Mutating an antibody Fv against a sigma-70 region 4 domain protein

The starting design is an antibody Fv that lies across two helical stretches of its target, an RNA polymerase sigma-70 region 4 domain-containing protein from Candidatus Blackburnbacteria. Every structure here is computed, and every statement about binding is inferred from those models, with nothing measured.

Target sequence: MNQVDLAALTIYHDLITTLRERGYTEAESAEIFANLTAQAEMEVVEELISKLTDEQLAKLRDLPENATGEEIASHMGIDGEEVDSVRAQKVTQLLSELAPVIDAGDDQTV

Starting design: VH: EVQLVESGGGLVKPGGSLKLSCAASGFTFSNYSMSWVRQTPEKRLEWVAMILYDGSEKYYPDSVKGRFTISRDNAKNTLYLQMSSLRSEDTAMYYCARVGTLNYLAYWGQGTLVTVSA VL: DIQMTQSPASQSASLGESVTITCLASQTINSLLAWYQQKPGKSPQLLIYAASTLADGVPSRFSGSGSGTKFSFKISSLQAEDFVSYYCQQISSFPFTFGGGTKLEIK

This is the structural model for those sequences.
Amino acid sequence: MNQVDLAALTIYHDLITTLRERGYTEAESAEIFANLTAQAEMEVVEELISKLTDEQLAKLRDLPENATGEEIASHMGIDGEEVDSVRAQKVTQLLSELAPVIDAGDDQTV
Amino acid sequence: EVQLVESGGGLVKPGGSLKLSCAASGFTFSNYSMSWVRQTPEKRLEWVAMILYDGSEKYYPDSVKGRFTISRDNAKNTLYLQMSSLRSEDTAMYYCARVGTLNYLAYWGQGTLVTVSA
Amino acid sequence: DIQMTQSPASQSASLGESVTITCLASQTINSLLAWYQQKPGKSPQLLIYAASTLADGVPSRFSGSGSGTKFSFKISSLQAEDFVSYYCQQISSFPFTFGGGTKLEIK
């Protein structure tokens, strides 16, 4: 496991811990985790596609509509470490946007 | 509104002890990890300790490990820092802070001053 | 420990100008970096987290960018209240280390 892979796993582990702290049930936490993961994968795919030349885009027509970021990267010869780095960045950004929601409701006006 | 109020700072001789307190209000204290951060006279910020929401885990940098103990009383909404074997380099303003999602510190107290001097 | 090297230590600028402050991490911290503002006699206040996300209520003239090891913090159109101190912090791994700070002074 490279440094980038460990960083992504650490972010997910911290999220699970935080959701437990805030009193989320296992079912609620699993739903948040699944939605975050799905949205992060969509953004990874979009980022990878945005970097392609027209020639490389033409090669993608051989892939199914639901190809993952890893499948796209493998088909195009993109470094797996680059994919992992992009995923960690997308997960961090999505969680930063979710953070006020996770922490909301505990702030009280005195 | 989230409020954190530190107390217990003062003047102490090297080798002495102090216990700092942080009174929390405006949020569900037992739902949050908490941290102590200090600022030296040279204006450097240094993380000092962190404790999980339920007190189950405590974390320290090597500079204070074995000398400082973070603790919490969730029934009293209070965070503590027990400091022992104090050194002159422990002189600082000590802040209590609430740990948010992704461990960022959005809420800080006003600080309490600890001066360690012969 | 991850060392955070913040530069410059001090900076002079005029009202309405823009400034950029840099933090370098000794190893990758992905985007797990925060920026704080500290006014004299006050505790630090969070401005930016996750390298680029503005905290609630922070004016849009503040911005952050970067990932990996190199991070930038920019203030556009400087206001009088902005001439104070700024710190970065990495929250990637214990111990959560801070940069050395930047004091921004009016020219």

Binder residues carry H: or L: for the heavy or light chain, and target residues have no prefix. Numbering runs sequentially along each chain and follows no antibody scheme.

CDR-H1 and CDR-H2 meet Glu21 and Arg22, with H:Tyr32 also reaching Asp103 and Asp106. In CDR-H3, H:Thr101 hydrogen-bonds to Asp103, H:Leu102 rests on Leu95 and Ser96, and H:Arg98 pairs with Asp107. The light chain covers Thr92, Gln93 and Ser96.

1. The first round, H:N31R/H:Y32F/L:N30Y, is predicted to enhance affinity. In CDR-H1, H:Arg31 keeps the asparagine's contacts with Arg22 and adds a hydrogen bond to its backbone. H:Phe32, lacking the hydroxyl, gives up hydrogen bonds to Asp103 and Asp106 but packs against Arg22 and Asp103. In CDR-L1, L:Tyr30 lies across Ala7, Ser85 and Ala88, where the asparagine only grazed the alanines. Such small residues plausibly leave room for a ring, though no single mutation can take the credit. All three go forward in the running best.

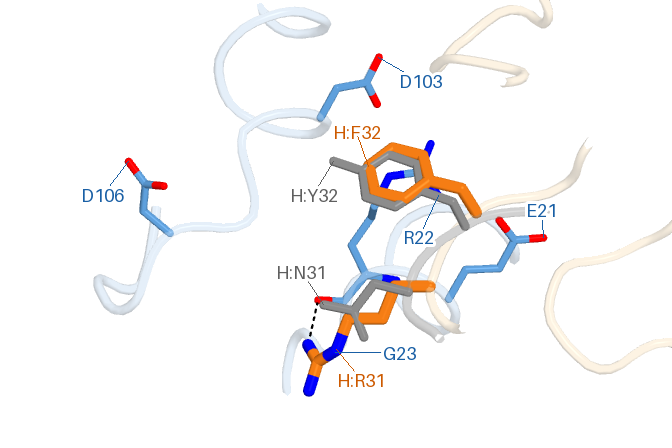
H:Y32F and H:N31R near Glu21, Arg22, Asp103 and Asp106, with old side chains gray, new ones orange and target residues blue. Here and below, any dashes link polar atoms that lie close in one sampled model; some don't hold up in repeat predictions, and the text doesn't count them.

2. In the H:S33I/H:G100R/H:Y104V variant, modelled binding is far weaker than in the running best. No reliable pose emerges, so only the old contacts can guide us. Isoleucine cannot reproduce the side-chain hydrogen bond from H:Ser33 to Glu21, and arginine may crowd the spot where H:Gly100 skims Arg22 and Asp103. H:Tyr104 has no consistent target contact to lose.

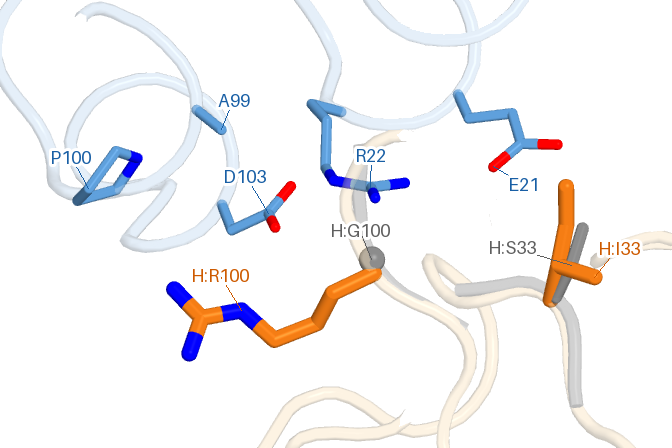
H:G100R and H:S33I, laid onto the earlier pose, near Glu21, Arg22 and Asp103.

3. H:L52D/H:G100D/L:A50I is expected to leave the binder holding much less tightly, and its placement is uncertain. The original residues make only glancing contacts: H:Leu52 with Glu21, H:Gly100 with Arg22 and Asp103, and L:Ala50 with Thr92 and Ser96. The new aspartates may be repelled by the target's carboxylates, while isoleucine may need more room than alanine leaves.

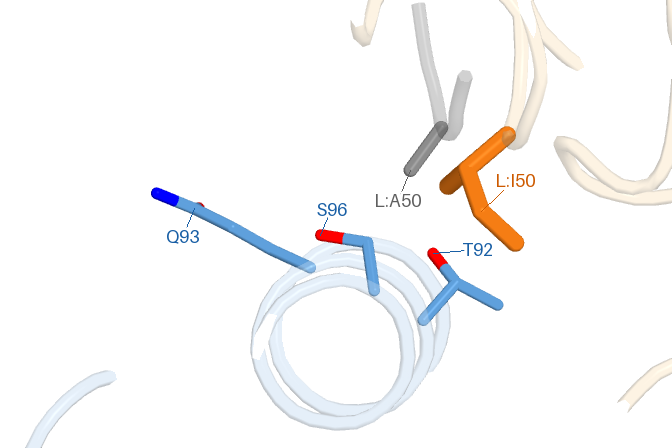
L:A50I beside Thr92, Gln93 and Ser96.

4. Variant H:R31S/H:S33H/H:Y53G is predicted to lower affinity sharply, and it yields no convincing complex. H:Arg31 holds Arg22, H:Ser33 hydrogen-bonds to Glu21, and H:Tyr53 of CDR-H2 leans on that same glutamate. Changing all three at once probably dismantles the grip on this end of the helix.

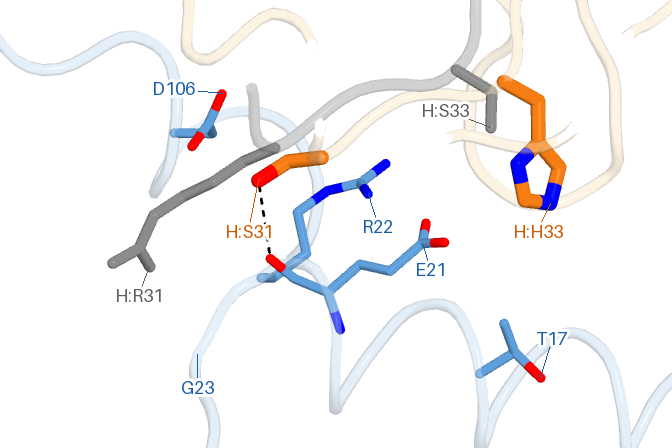
H:R31S and H:S33H near Thr17, Glu21 and Arg22.

5. With H:F32Y/H:V99R/H:T101Q, computed binding falls far below the running best. The pose is unresolved. H:Thr101 packs on Ala99 and bonds to Asp103 through both side chain and backbone, a geometry the longer glutamine may not match. Arginine also puts positive charge where H:Val99 brushes Arg22. Tyrosine at H:32 is compatible with the starting pose, making it a less likely culprit.

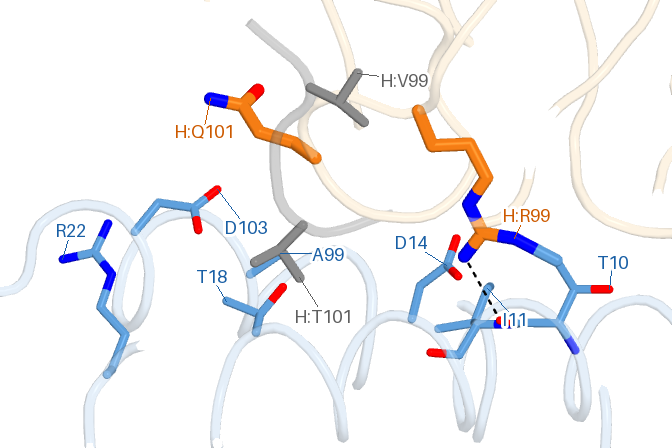
H:T101Q and H:V99R among Asp14, Thr18, Arg22, Ala99 and Asp103.

6. L:L32K alone is expected to loosen binding greatly. The CDR-L1 leucine only grazes Thr92, and the lysine variant has no dependable pose, so lost contacts hardly explain this. A long, charged side chain may be costly to bury beside Thr92 and the nonpolar Ile11.

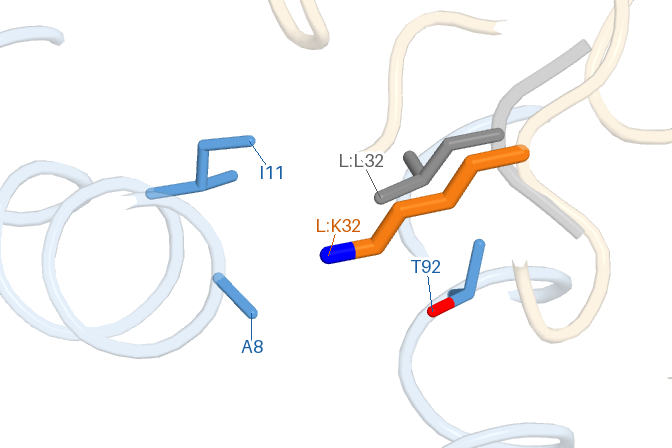
L:L32K beside Ala8, Ile11 and Thr92.

7. Variant H:F32Y/H:T101H/H:L102M is modelled as strongly affinity-lowering, without a settled pose. Besides restoring the CDR-H1 tyrosine, it alters two central CDR-H3 contacts. Histidine may be too bulky for the threonine's fit against Ala99 and Asp103, and flexible methionine may sit less snugly than leucine on Leu95 and Ser96. These effects cannot be separated.

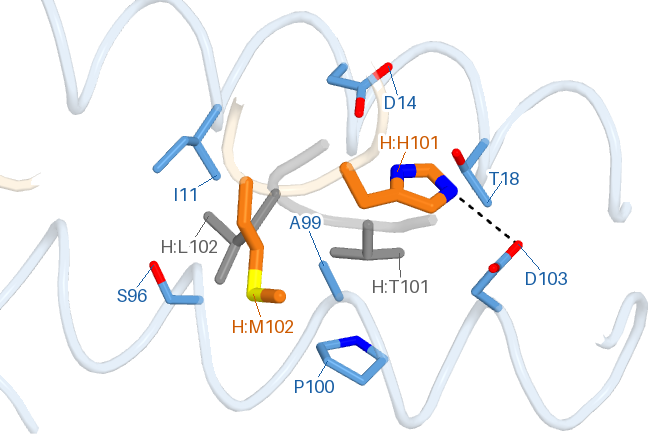
H:T101H and H:L102M near Ile11, Ser96, Ala99 and Asp103.

8. In the L:S31I variant, predicted binding is weaker than in the running best. The CDR-L1 serine packs only on Thr92, whereas isoleucine also reaches Gln89 and Gln93. Meanwhile, neighbouring L:Tyr30 loses its contact with Ser85. Broader packing at one position may therefore cost the loop some fit in this setting, and the mutation is not kept.

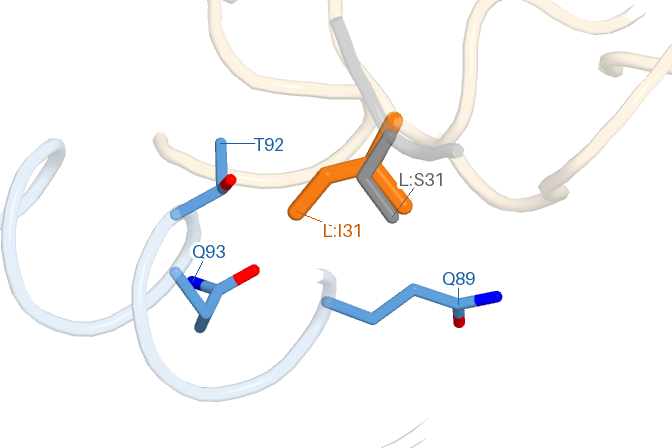
L:S31I against Gln89, Thr92 and Gln93.

9. L:S52E is expected to leave binding about as tight as before. In the running best this CDR-L2 serine only brushes Gln93, and the longer glutamate makes a hydrogen bond to it. Such a bond may gain little over the bonds both groups could make with water. Serine stays.

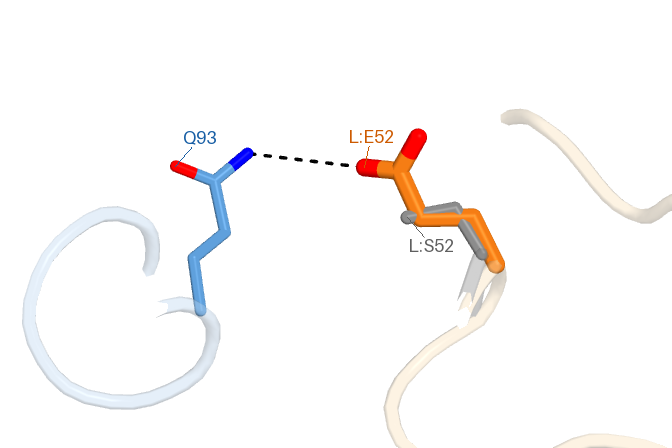
L:S52E beside Gln93.

10. Variant H:R31Y/H:S33E/L:L32Y is predicted to reduce affinity greatly, and it cannot be placed with confidence. It removes the arginine that holds Arg22 and swaps the serine bonded to Glu21 for a like-charged glutamate, a likely source of repulsion. The tyrosine at L:32 also adds bulk where leucine just touches Thr92.

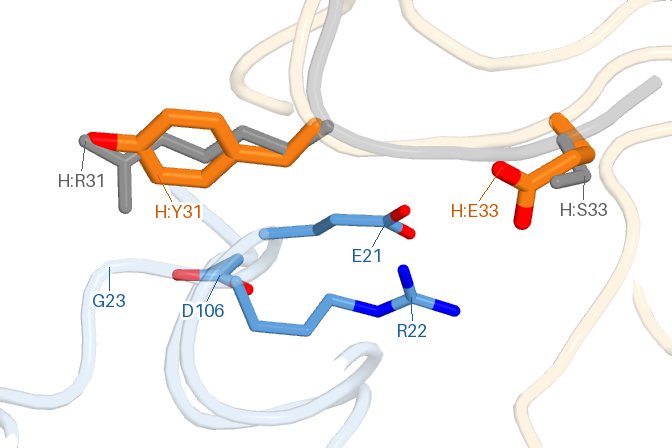
H:R31Y and H:S33E near Glu21, Arg22 and Asp106.

11. For H:R98Y/H:T101N/L:Y49W, modelled binding is much weaker than in the running best, with no trustworthy pose. H:Arg98 by now only skims Asp103, but the other two positions make well-defined contacts. Asparagine changes the shape of the group bonding to Asp103, and tryptophan lacks the hydroxyl with which framework residue L:Tyr49 can bond to the Ser96 backbone. Either could be responsible.

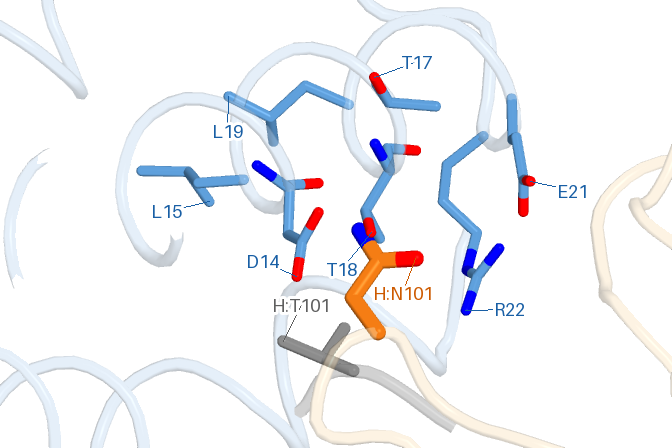
H:T101N, laid onto the earlier pose, near Asp14, Thr18, Glu21 and Arg22.

12. H:L102D by itself is expected to leave the binder holding far less tightly. Leucine packs on Leu95 and Ser96, while the aspartate variant finds no stable placement. The likely reason is that a short carboxylate both gives up nonpolar contact and must shed water to enter this site.

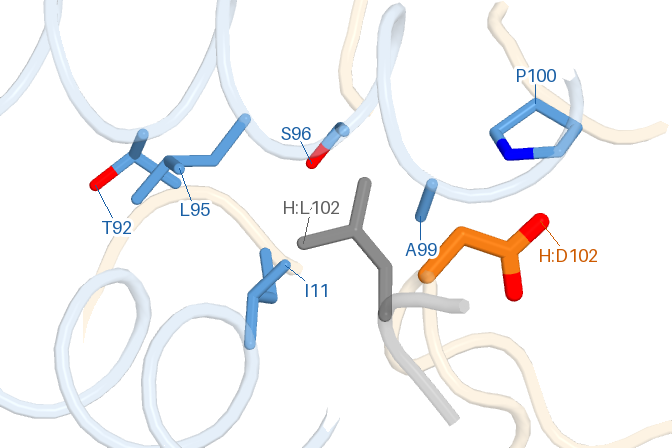
H:L102D near Ile11, Thr92, Leu95 and Ser96.

13. Variant H:Y53R is predicted to lower affinity severely, leaving the pose undetermined. Tyrosine packs on Glu21, and one might expect arginine to pair with that acid. However, Glu21 is flanked by Arg20 and Arg22, so added positive charge may be unwelcome here.

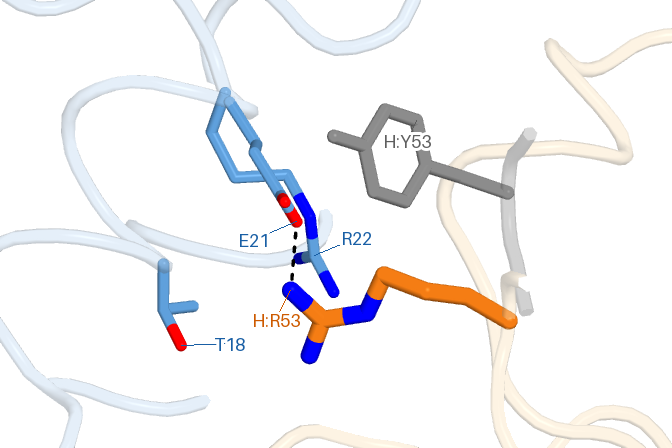
H:Y53R near Thr18, Glu21 and Arg22.

14. In the H:Y53F/H:T101P/L:Y49D variant, computed binding is far weaker than in the running best, and no credible complex forms. Phenylalanine retains the ring that meets Glu21, so it looks the mildest change. Proline has neither the hydroxyl nor the backbone NH that threonine can offer Asp103, and aspartate removes the ring lying on Ser96.

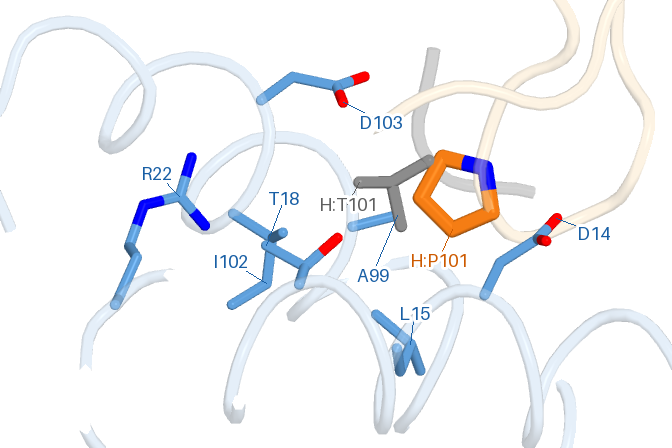
H:T101P among Thr18, Arg22, Ala99 and Asp103.

15. H:N103K is expected to tighten binding. The CDR-H3 asparagine only just reaches Asp14, whereas lysine forms a salt bridge with it. Its extra length and complementary charge are the natural explanation, and this round isolates the mutation. It joins the running best.

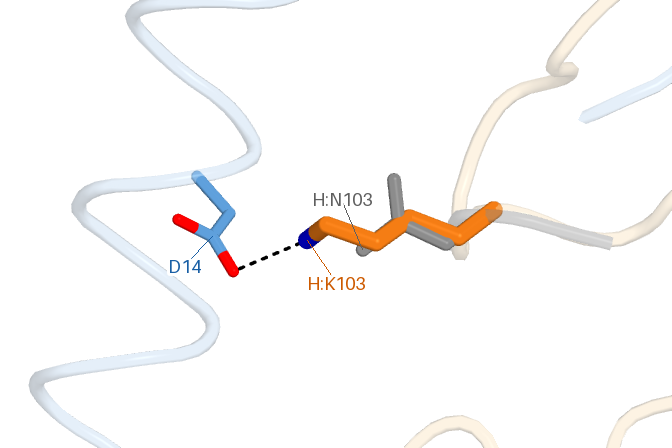
H:N103K beside Asp14.

16. Variant H:R31Y/H:S33K/L:S31Q is modelled as a large loss of affinity, with no well-defined pose. It replaces H:Arg31, which now packs on both Glu21 and Arg22, and L:Ser31, which sits on Thr92. Lysine at H:33 would complement the charge of Glu21, but may be too long for the space where serine makes its hydrogen bond.

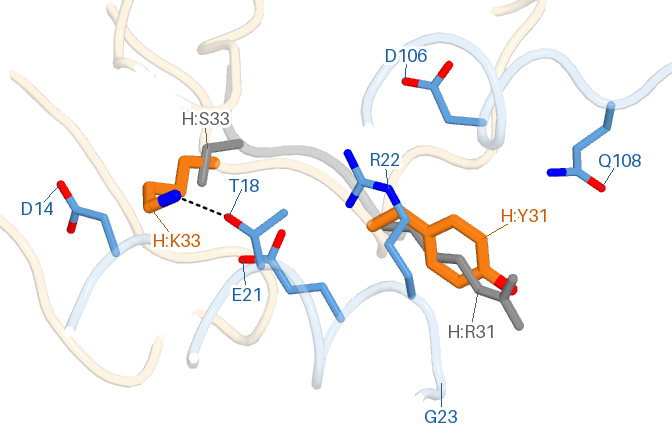
H:R31Y and H:S33K near Thr18, Glu21, Arg22 and Asp106.

17. With H:Y53D/L:S31I/L:L32Q, predicted binding is stronger than in the running best. Where tyrosine simply packed on Glu21, H:Asp53 adds a backbone hydrogen bond to it and a salt bridge to Arg20, despite lying close to the glutamate's like charge. That fits the electrostatic reading of round 13. Nearby, H:Ser33 and H:Val99 gain backbone hydrogen bonds with Glu21 and Arg22 respectively, and H:Leu52 settles on Thr17.

   L:Ile31 again extends the serine's contact from Thr92 to Gln89 and Gln93, this time with L:Tyr30 still on Ser85. L:Gln32 only grazes Ile11 and Thr92, where leucine had come to pack on Thr92. The bond from L:Ser52 to Gln93 and the contact of L:Ser67 with Gln89 are lost. Since L:S31I fared worse alone, its effect may depend on context, and the gain belongs to the set. All three are carried forward.

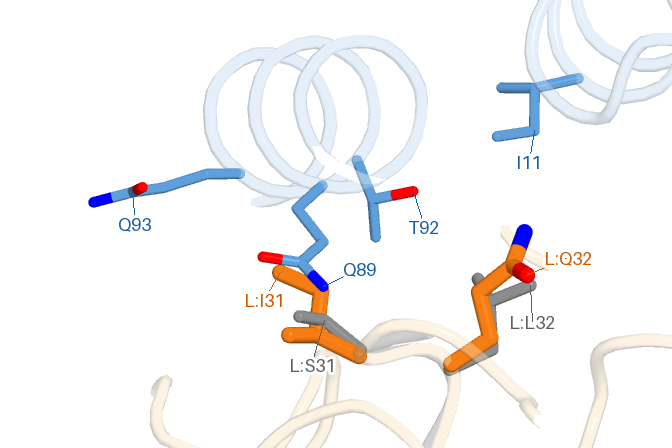
L:S31I and L:L32Q near Ile11, Gln89, Thr92 and Gln93.

18. H:L52H/H:T101D/L:I31Q is expected to leave binding much looser, with the pose in doubt. Polar side chains replace the leucine on Thr17 and the isoleucine on Gln89, Thr92 and Gln93. Aspartate at H:101 would also face Asp103, probably turning a hydrogen bond into repulsion.

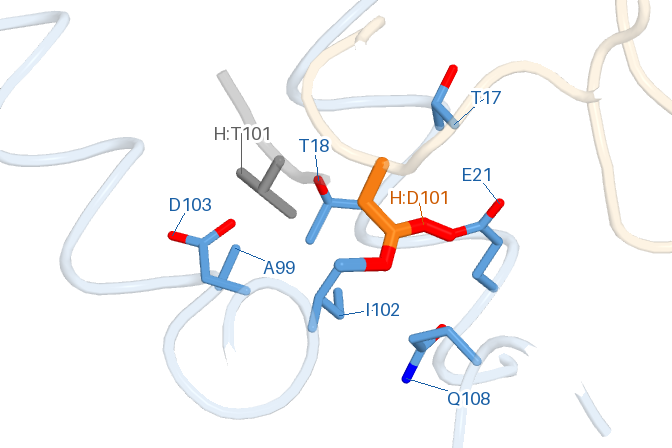
H:T101D near Thr18, Glu21, Ala99 and Asp103.

The best design overall comes from round 17 and carries H:N31R/H:Y32F/H:Y53D/H:N103K/L:N30Y/L:S31I/L:L32Q. Its interface is modelled with confidence, and it is predicted to bind far better than the start.

Final design: VH: EVQLVESGGGLVKPGGSLKLSCAASGFTFSRFSMSWVRQTPEKRLEWVAMILDDGSEKYYPDSVKGRFTISRDNAKNTLYLQMSSLRSEDTAMYYCARVGTLKYLAYWGQGTLVTVSA VL: DIQMTQSPASQSASLGESVTITCLASQTIYIQLAWYQQKPGKSPQLLIYAASTLADGVPSRFSGSGSGTKFSFKISSLQAEDFVSYYCQQISSFPFTFGGGTKLEIK

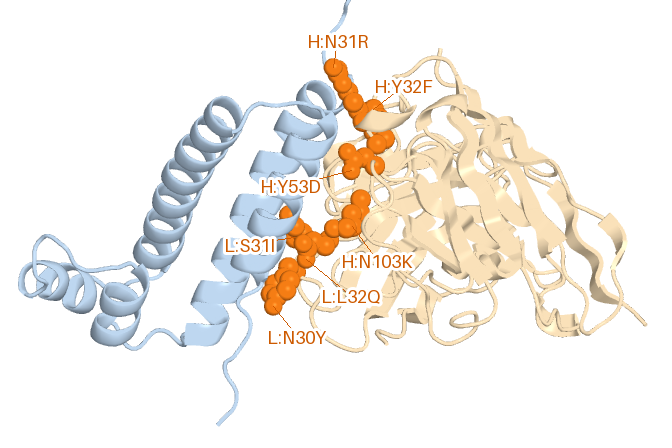
The whole final complex, with the target pale blue, the binder pale orange and side chains that differ from the start as orange spheres.

For this target, the predictions favor a CDR-H3 that reaches both helices: lysine at H:103 for Asp14, nonpolar leucine at H:102 on Thr92, Leu95 and Ser96, and a small hydrogen-bonding threonine at H:101 for Asp103, which H:Tyr104 also engages in the final model. Around Arg20, Glu21 and Arg22, they favor H:Arg31, H:Phe32, a small H:Ser33 and an acidic H:Asp53. The light chain contributes a ring at L:30 over Ala7, Ser85 and Ala88, and L:Tyr49 and L:Thr53 bond to Ser96. L:Ile31 is favored only alongside its round 17 partners, which include the neutral L:Gln32.

The clearest things to avoid are aspartate at H:102, arginine at H:53 and lysine at L:32, each predicted to be very damaging alone. Every replacement of H:Ser33, H:Gly100 or H:Thr101 also fares badly, though always alongside other mutations. Added charge does best in these models where it reaches a specific partner, as at Asp14 and Arg20.